A tyrosine on a helix of the target, a neutral zinc metallopeptidase from Streptomyces, stood out in the site studied here, flanked by a loop carrying acidic side chains. The binder was a nanobody of 122 residues, numbered sequentially along the chain rather than by an antibody scheme. All structures and binding outcomes were computed rather than measured.

Target sequence: MFAILAATVLGAGGLAGTANADVEPPADEASVTAYIKKTIEDSAYPYWGNWLKSHNLQQAEPLYKIIQRGETYQDACDGTISSSDVPSAFYCPQDVRQDGVLYEGVLVFPVETMLAMQLGEVHGQYSEKAGEFTVATTVTHEMGHWVQDVLVYQKAEPPLKPGKHTELMADCFSGVWAAAKGEGALTVADFEAAVESRKKAGDTNFTEPDHHGTPQERANAWKIGFFGLSNSPGSYPENCIDEYWRS

Starting nanobody: QWQLVESGGGLVQAGGSLRLSCTASGFTVGKYRSGWYRQTAGNEREWVAFIRLEDRTNYADSVKGRFTISRDNAKNTVYLQMNSLKPEDTAVYYCATIKFSSRSGYGYEVYWGQGTPVTVSS

The two are predicted to dock like this:
């Protein structure tokens, strides 16, 4: 067989010409994209859906957007345009309709930022403990904001006060989700990745009105979700509500 | 600048009805989540009702079936129809609109009206 290579290749669907409209994403970006989707669809949505149902609340569903390299996303909250490398994931609680379905807000995950977190660039700081579970913890933190929104509208809870309690409660909900994966599901490395991810998200400027909690407060919130409280041991969302909403 | 102005409060007999209005200026009310809260002296504000995208509504248990929240986008106005009023509905009623930030960490910004007093006599 000849290296008319050309011929063989090449006839195969215009390999040379396909450079083309559908550039393959880098393999590591495709991998983190799939991991985010799996975390949401196979684990976190089912967990929170079951919890809402067990409390006689309607099923709710946020939309999620993973911003791929070269894409932008304009959110419905304040019209901010985000690229695939904006510094953080976020939740926009403004309801949206897509394909006949009303979603309760949008979770937004910039793919380059999420990959950077997995590789150790966590909120502008290096983490040797970072890994896939750093991504999962960030994803489920944002889903914690979605749960907060659902509780305002369906459980008739008063709106959360602005400030660090909003963030600490979302950290706590991420810890609840992590514990619900079951005994032995997390390695020691996974647990360390989660805790360090919350520490690195912590603010060191305590005087700002938008203070997000100290590194220790963020890590402790996640652990309260994972382990519970001394007076209420176990991994229950009610511990997070009692500690950060009602207190 | 965003403003909310309530009207329609007053004195009413138990079993009666009132309709509160909340007119927005400086923004399009239909683009945001809006609601009603109420407050008695010495207490925190109590949530009453929300209206959100596509006029989907939620109510506190204490008012469900008696109160109806609605919106007229042409008048940029949110309403609270209060029927079968009870003395325990006596409060100052506040309209609120919630603005969301796309940046996490700030939570929600709540814009309040001045309040309109409602008294339900027995």
């Amino acid at each position: 067989m000849f290296a008319i290579l050309a011929a063989t290749v090449l006839g195969a669907g215009g390999l040379a010409g396909t450079a083309n409209a559908d550039v393959e994403p880098p393999a590591d970006e495709a991998s983190v994209t799939a991991y985010i989707k799996k975390t949401i669809e196979d684990s976190a949505y089912p967990y929170w859906g079951n919890w809402l149902k067990s409390h006689n609340l309607q099923q709710a569903e946020p939309l999620y957007k993973i911003i791929q390299r070269g894409e932008t996303y304009q959110d419905a909250c304040d019209g901010t345009i985000s690229s695939s490398d904006v510094p953080s994931a976020f939740y926009c609680p403004q309801d949206v309709r897509q394909d006949g379905v009303l979603y309760e807000g949008v979770l937004v995950f910039p793919v380059e930022t999420m990959l950077a977190m997995q590789l150790g660039e966590v909120h502008g700081q290096y983490s040797e403990k970072a890994g896939e579970f750093t991504v999962a913890t960030t994803v489920t933190h944002e889903m914690g904001h979605w749960v907060q929104d659902v509780l305002v509208y369906q459980k008739a809870e008063p709106p959360l006060k602005p400030g660090k309690h909003t963030e600490l409660m979302a950290d706590c909900f991420s810890g609840v989700w992590a514990a619900a994966k079951g005994e032995g599901a997390l390695t020691v490395a996974d647990f360390e990745a989660a805790v360090e991810s919350r520490k690195k998200a912590g603010d060191t400027n305590f005087t700002e009105p938008d203070h997000h909690g100290t590194p220790q407060e963020r890590a402790n919130a996640w652990k309260i979700g994972f382990f519970g409280l001394s007076n209420s041991p176990g991994s229950y969302p009610e511990n997070c509500i009692d500690e950060y909403w009602r207190s | 600048q965003w403003q909310l102005v309530e009207s329609g409060g007053g004195l009413v007999q138990a079993g009666g009805s009132l309709r509160l209005s909340c007119t927005a200026s400086g923004f399009t009310v239909g683009k945001y989540r809006s609601g009603w809260y109420r407050q008695t002296a010495g207490n925190e504000r109590e949530w009453v009702a929300f209206i959100r995208l596509e006029d989907r509504t939620n109510y506190a248990d204490s008012v469900k079936g008696r109160f109806t929240i609605s919106r007229d986008n042409a008048k940029n106005t949110v309403y609270l129809q209060m029927n079968s009023l009870k003395p325990e509905d006596t409060a100052v009623y506040y309209c609120a609109t919630i603005k969301f930030s796309s940046r996490s960490g700030y939570g929600y910004e709540v814009y309040w009206g001045q309040g309109t007093p409602v008294t339900v006599s027995s």

In the starting model, that tyrosine, target Y153, touched binder R33 in CDR1 and F50 and N58 in CDR2. CDR2 also met target D95, R97 and E104, while CDR3 lay against target C77, F90 and P93.

The first round introduced R33→G/E54→D/S102→T, one substitution in each CDR. R33 had formed salt bridges with target D95 and D149 and hydrogen bonds with Y153 and the P93 backbone; E54 had paired with target R97, and S102 had hydrogen-bonded to target D75. Taken together, the substitutions appeared to disfavor predicted binding and were dropped. The variant could not be placed reliably. Removing the well-connected arginine was a plausible cause, though it was not isolated.

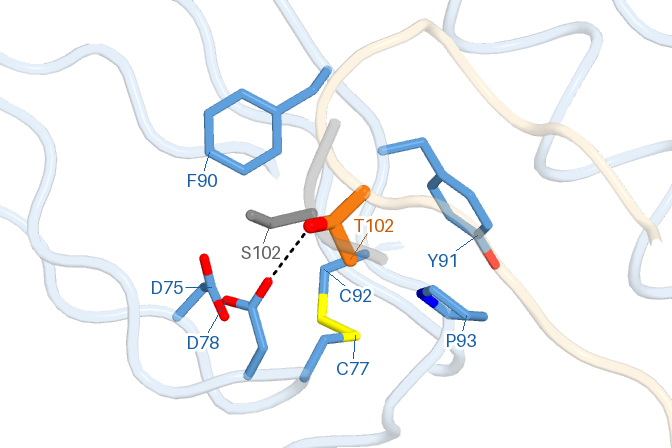
S102→T near target D75, D78 and F90, with the old side chain gray, the new one orange and target residues blue. Throughout, dashed lines are the polar contacts of just the one model drawn; the discussion ignores those that don't recur across predictions.

Round two tested L53→Q/S101→H/Y106→K. In CDR2, L53 had rested on target D95 and L102, whereas the two CDR3 residues had only grazed the target. The variant was predicted to bind about as strongly as the best design so far and was not kept. Q53 hydrogen-bonded to target Q94 and stayed against D95, while H101 and K106 remained peripheral, which may explain the tolerance.

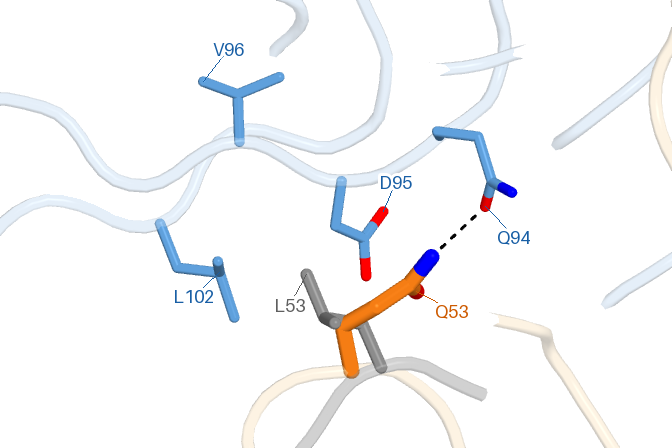
L53→Q beside target Q94, D95, V96 and L102.

In round three, N58→L replaced a CDR2 asparagine that had lain against target Y153 and hydrogen-bonded to its backbone. Following this substitution, the nanobody was expected to bind more weakly, so asparagine stayed. No dependable pose emerged, but leucine's inability to form a side-chain hydrogen bond offered a likely reason.

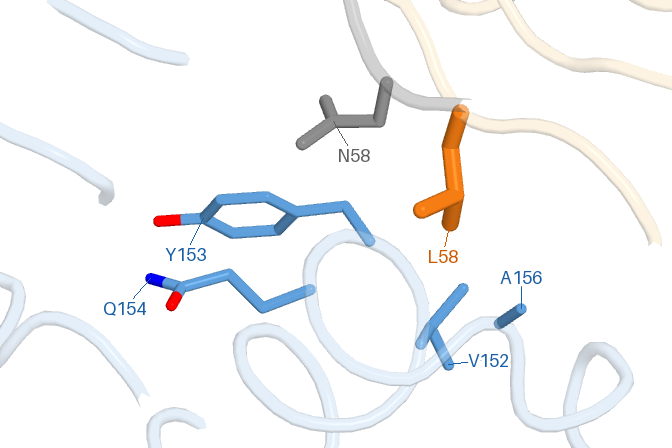
N58→L beside target V152, Y153, Q154 and A156.

Round four made Y108→R in CDR3, where the tyrosine had brushed target P162. On its own, the substitution appeared neutral for predicted binding and was set aside. R108 settled against target P158 and binder Y106 gained a hydrogen bond to target D149, but binder S104 lost its backbone bond to target H212. These changes may have offset one another.

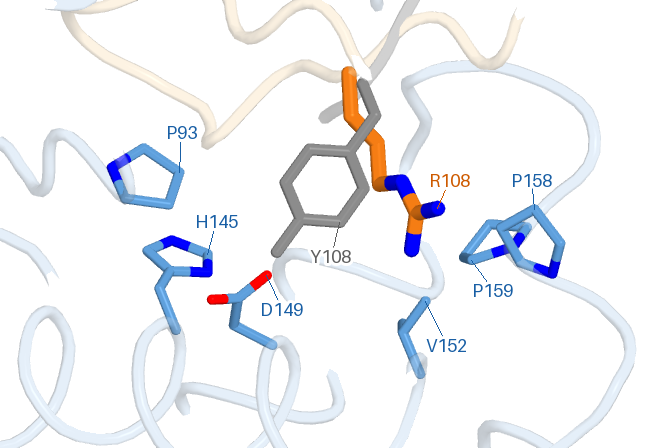
Y108→R with target D149, V152, P158 and P159.

Round five examined R52→Y, at a CDR2 arginine salt-bridged to target D95 and E104. Modelled binding was weaker than for the best design so far, and the variant was discarded. Its placement was uncertain; possibly the rigid, bulky ring fitted poorly beside the acidic residues while sacrificing the charge pairing.

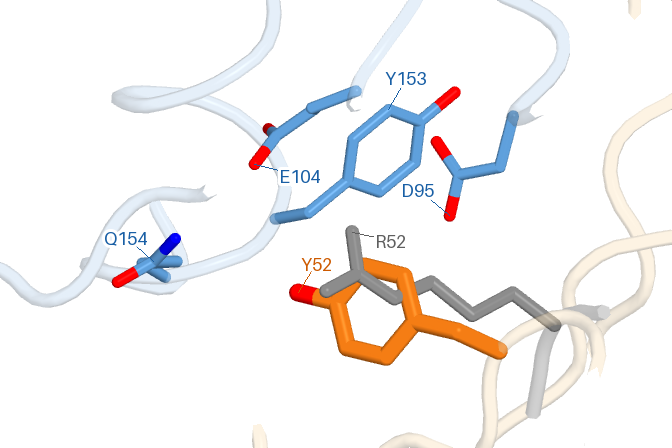
R52→Y among target D95, E104, Y153 and Q154.

Round six combined F50→L/E54→D/G105→L. F50 had covered target V152 and Y153, E54 had paired with target R97, and G105 in CDR3 had skimmed target E167 and H212. Following these substitutions, predicted binding weakened, and none was retained. With no trustworthy pose, the lost aromatic surface, the shorter acid and the added CDR3 bulk all remained possible causes.

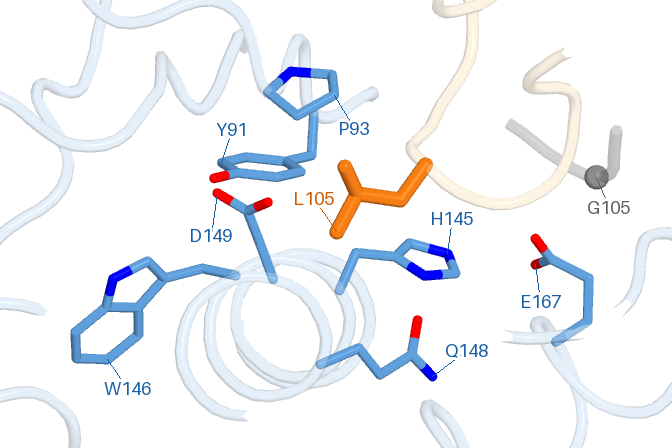
G105→L, with the variant laid onto the earlier design's pose, near target H145, Q148, D149 and E167.

Round seven tried N58→Y, again replacing the asparagine bonded to the backbone of target Y153. Taken alone, it appeared to leave computed binding about unchanged and was not adopted. Y58 still lay against target Y153 and hydrogen-bonded to target E104. Unlike leucine, tyrosine supplied a polar group, which may have compensated for the original bond.

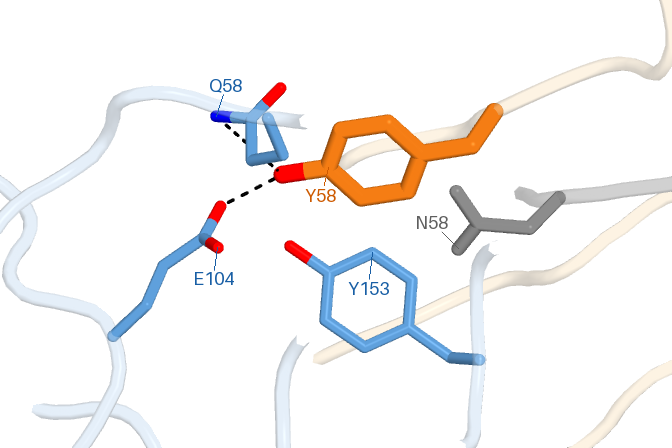
N58→Y with target Q58, E104 and Y153.

Round eight introduced R103→H/G107→R/V110→I at CDR3 positions that had lacked persistent target contacts. The variant was predicted to bind more strongly than the best design so far and took its place. R107 lay against target D210 and hydrogen-bonded to its backbone, while H103 and I110 made no lasting contact. Binder Y106 also gained packing against target Q148 and D149 and a hydrogen bond to the latter, although binder S104 lost its bond to target H212. Better seating of CDR3 was a reasonable inference, but no single substitution could be credited.

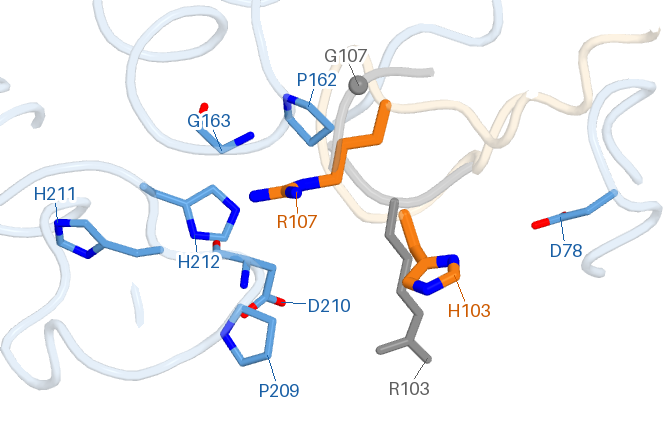
G107→R and R103→H with target D78, P162, D210 and H211.

Round nine applied Y106→K to this design. The CDR3 tyrosine had been nestled among target P93, H145, Q148, D149 and P159, hydrogen-bonding to D149. After the substitution, the nanobody was expected to bind more weakly, and tyrosine was kept. No reliable pose was obtained, but flexible lysine probably could not replace the ring's packing. The same substitution had been tolerated within round two, when the tyrosine was scarcely engaged, suggesting that its value depended on the surrounding loop.

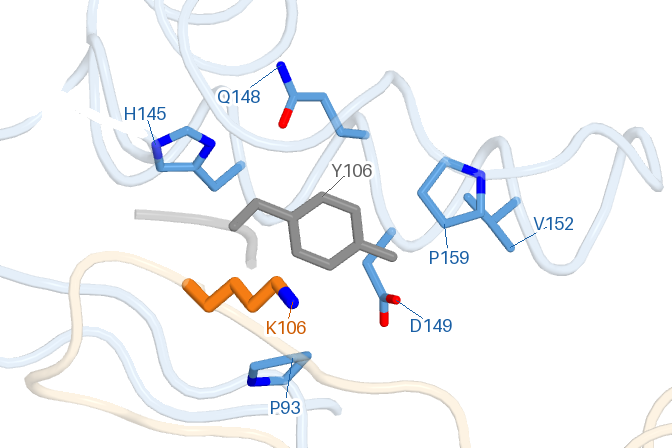
Y106→K, with the variant laid onto the earlier design's pose, among target P93, H145, Q148 and D149.

In round ten, F100→R replaced a CDR3 phenylalanine that had rested on target C77 and P93. By itself, it appeared to disfavor predicted binding severely and was rejected. The variant's position was unresolved, but a charged side chain presumably suited this nonpolar patch poorly.

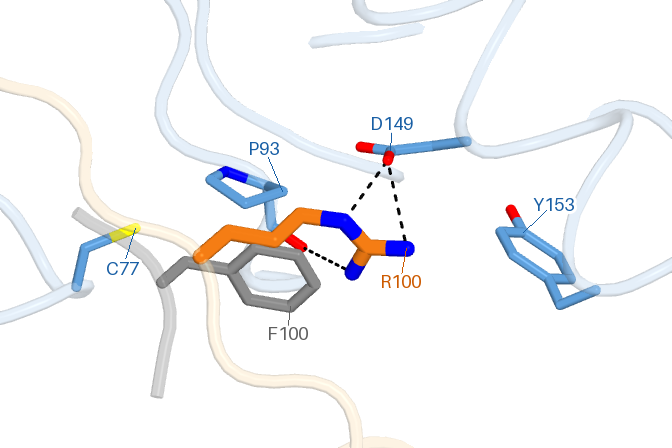
F100→R with target C77, P93, D149 and Y153.

Round eleven tested S102→W in CDR3, where serine had hydrogen-bonded to target D75 and D78 and touched F90. Computed binding fell below that of the best design so far, so serine remained. Tryptophan lay against target C77, D78 and F90 without those hydrogen bonds, and the pose shifted. Binder F100 lost contact with target C77, and binder Y106 left target D149 while gaining Y91. The large ring seemed to gain local packing at its neighbors' expense.

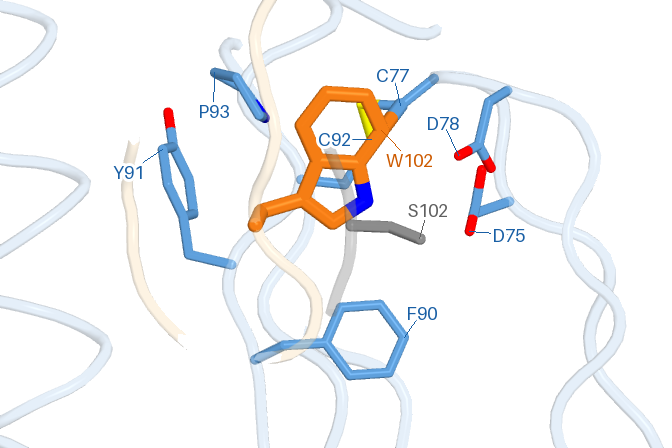
S102→W beside target D75, C77, D78 and F90.

Round twelve made L53→N in CDR2, where leucine had by then been touching target D95 and V96. Following the substitution, the nanobody was predicted to bind more strongly, and N53 was carried forward. It packed against target Q94 and D95 and hydrogen-bonded to the D95 backbone. Binder E54 also gained contact with target D95, though binder R107 lost its bond to target D210. The short amide may have matched the loop backbone better than leucine or the longer glutamine, although glutamine had been tried only in combination.

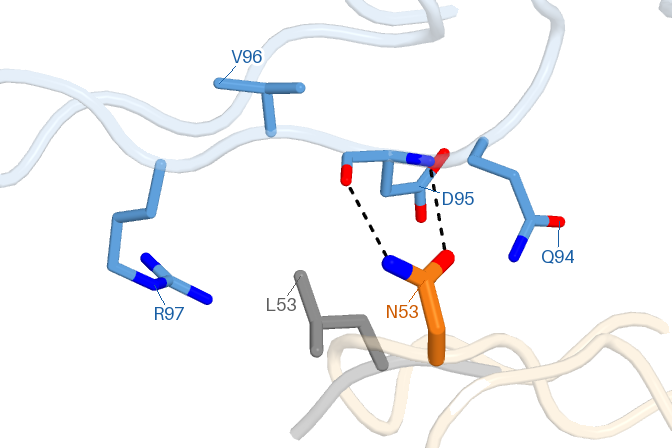
L53→N along target Q94, D95, V96 and R97.

Round thirteen combined Y32→L/N58→E/S101→G across the three CDRs. All had been in only light contact: Y32 with target C77 and Q94, N58 with target Y153 and Q154, and S101 with target D78. As a set, the substitutions appeared to disfavor modelled binding greatly and were abandoned. No credible pose resulted, and the faint earlier contacts did not explain so large a loss. Added negative charge or altered loop shape may have contributed.

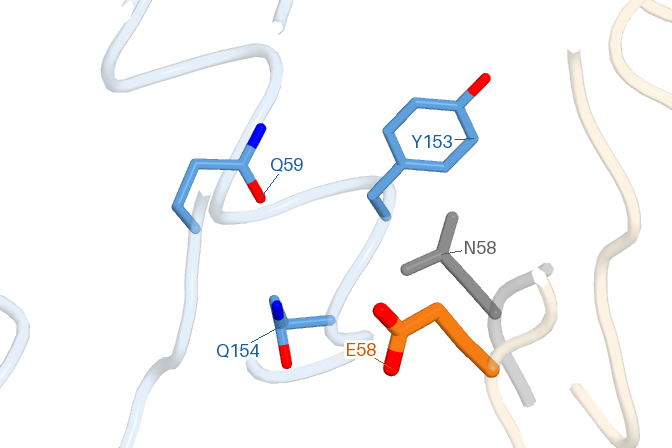
N58→E near target Q59, Y153 and Q154.

Round fourteen introduced F100→K/H103→R/Y108→G in CDR3. F100 had lain on target C77 and P93, H103 had come to rest on target T80 and F90, and Y108 had hydrogen-bonded to the backbone of target L160. The variant was predicted to bind far less strongly than the best design so far and was discarded. It could not be positioned with confidence. The result echoed the cost of a positive charge at binder position 100, although the other substitutions could have shared responsibility.

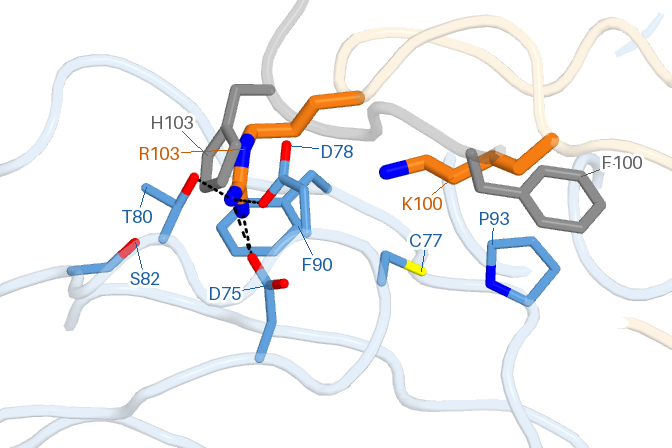
F100→K and H103→R with target C77, T80, F90 and P93.

Round fifteen tested R52→S, replacing the CDR2 arginine that had packed against target D95 and formed salt bridges with D95 and E104. Following this substitution, the nanobody was expected to bind much more strongly, and serine was adopted. S52 hydrogen-bonded to target D95 and, through its backbone, to target Y153. Binder E54 gained packing with target V96 and a backbone bond to R97, while binder N58 regained its bond to the target Y153 backbone. Given the loss with tyrosine, small size probably mattered, letting CDR2 settle closer while keeping a polar contact.

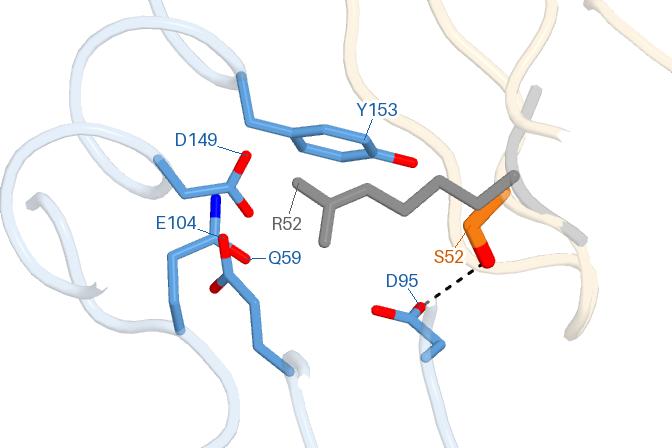
R52→S among target D95, E104, D149 and Y153.

The best design overall carried R52→S/L53→N/R103→H/G107→R/V110→I. Its interface was modelled with confidence, and its predicted binding was far better than that of the starting nanobody.

Final nanobody: QWQLVESGGGLVQAGGSLRLSCTASGFTVGKYRSGWYRQTAGNEREWVAFISNEDRTNYADSVKGRFTISRDNAKNTVYLQMNSLKPEDTAVYYCATIKFSSHSGYRYEIYWGQGTPVTVSS

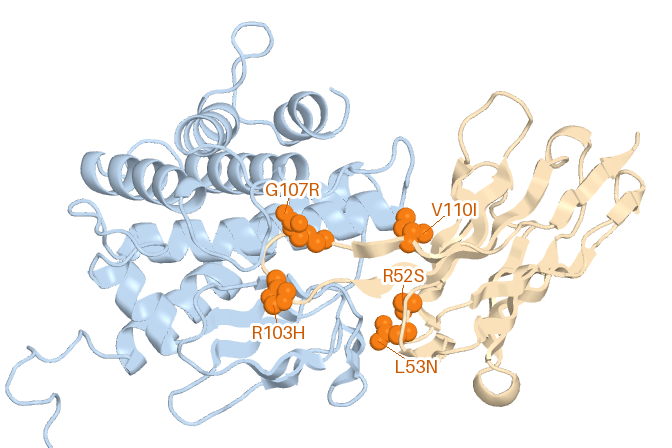
The whole final complex, with the target pale blue, the binder pale orange and side chains that differ from the start as orange spheres.

Overall, the predictions favored small polar residues at binder positions 52 and 53, facing the target's D95 loop. Charge pairing in the final model came from binder R33 with target D149, binder E54 with target R97, and binder R56 with target D95 and E104. Around target Y153, the favored designs kept an aromatic residue at binder position 50 and a hydrogen-bonding side chain at 58, although the roles of R33, F50, E54 and R56 were never tested individually. In CDR3, the predictions favored phenylalanine at 100 against target C77 and P93, serine at 102 beside target D75 and D78, and tyrosine at 106 reaching target D149, in a loop carrying H103, R107 and I110 together. They argued against a positive charge at 100 or at an engaged 106, bulky side chains at 52 or 102, and a purely nonpolar side chain such as leucine at 58.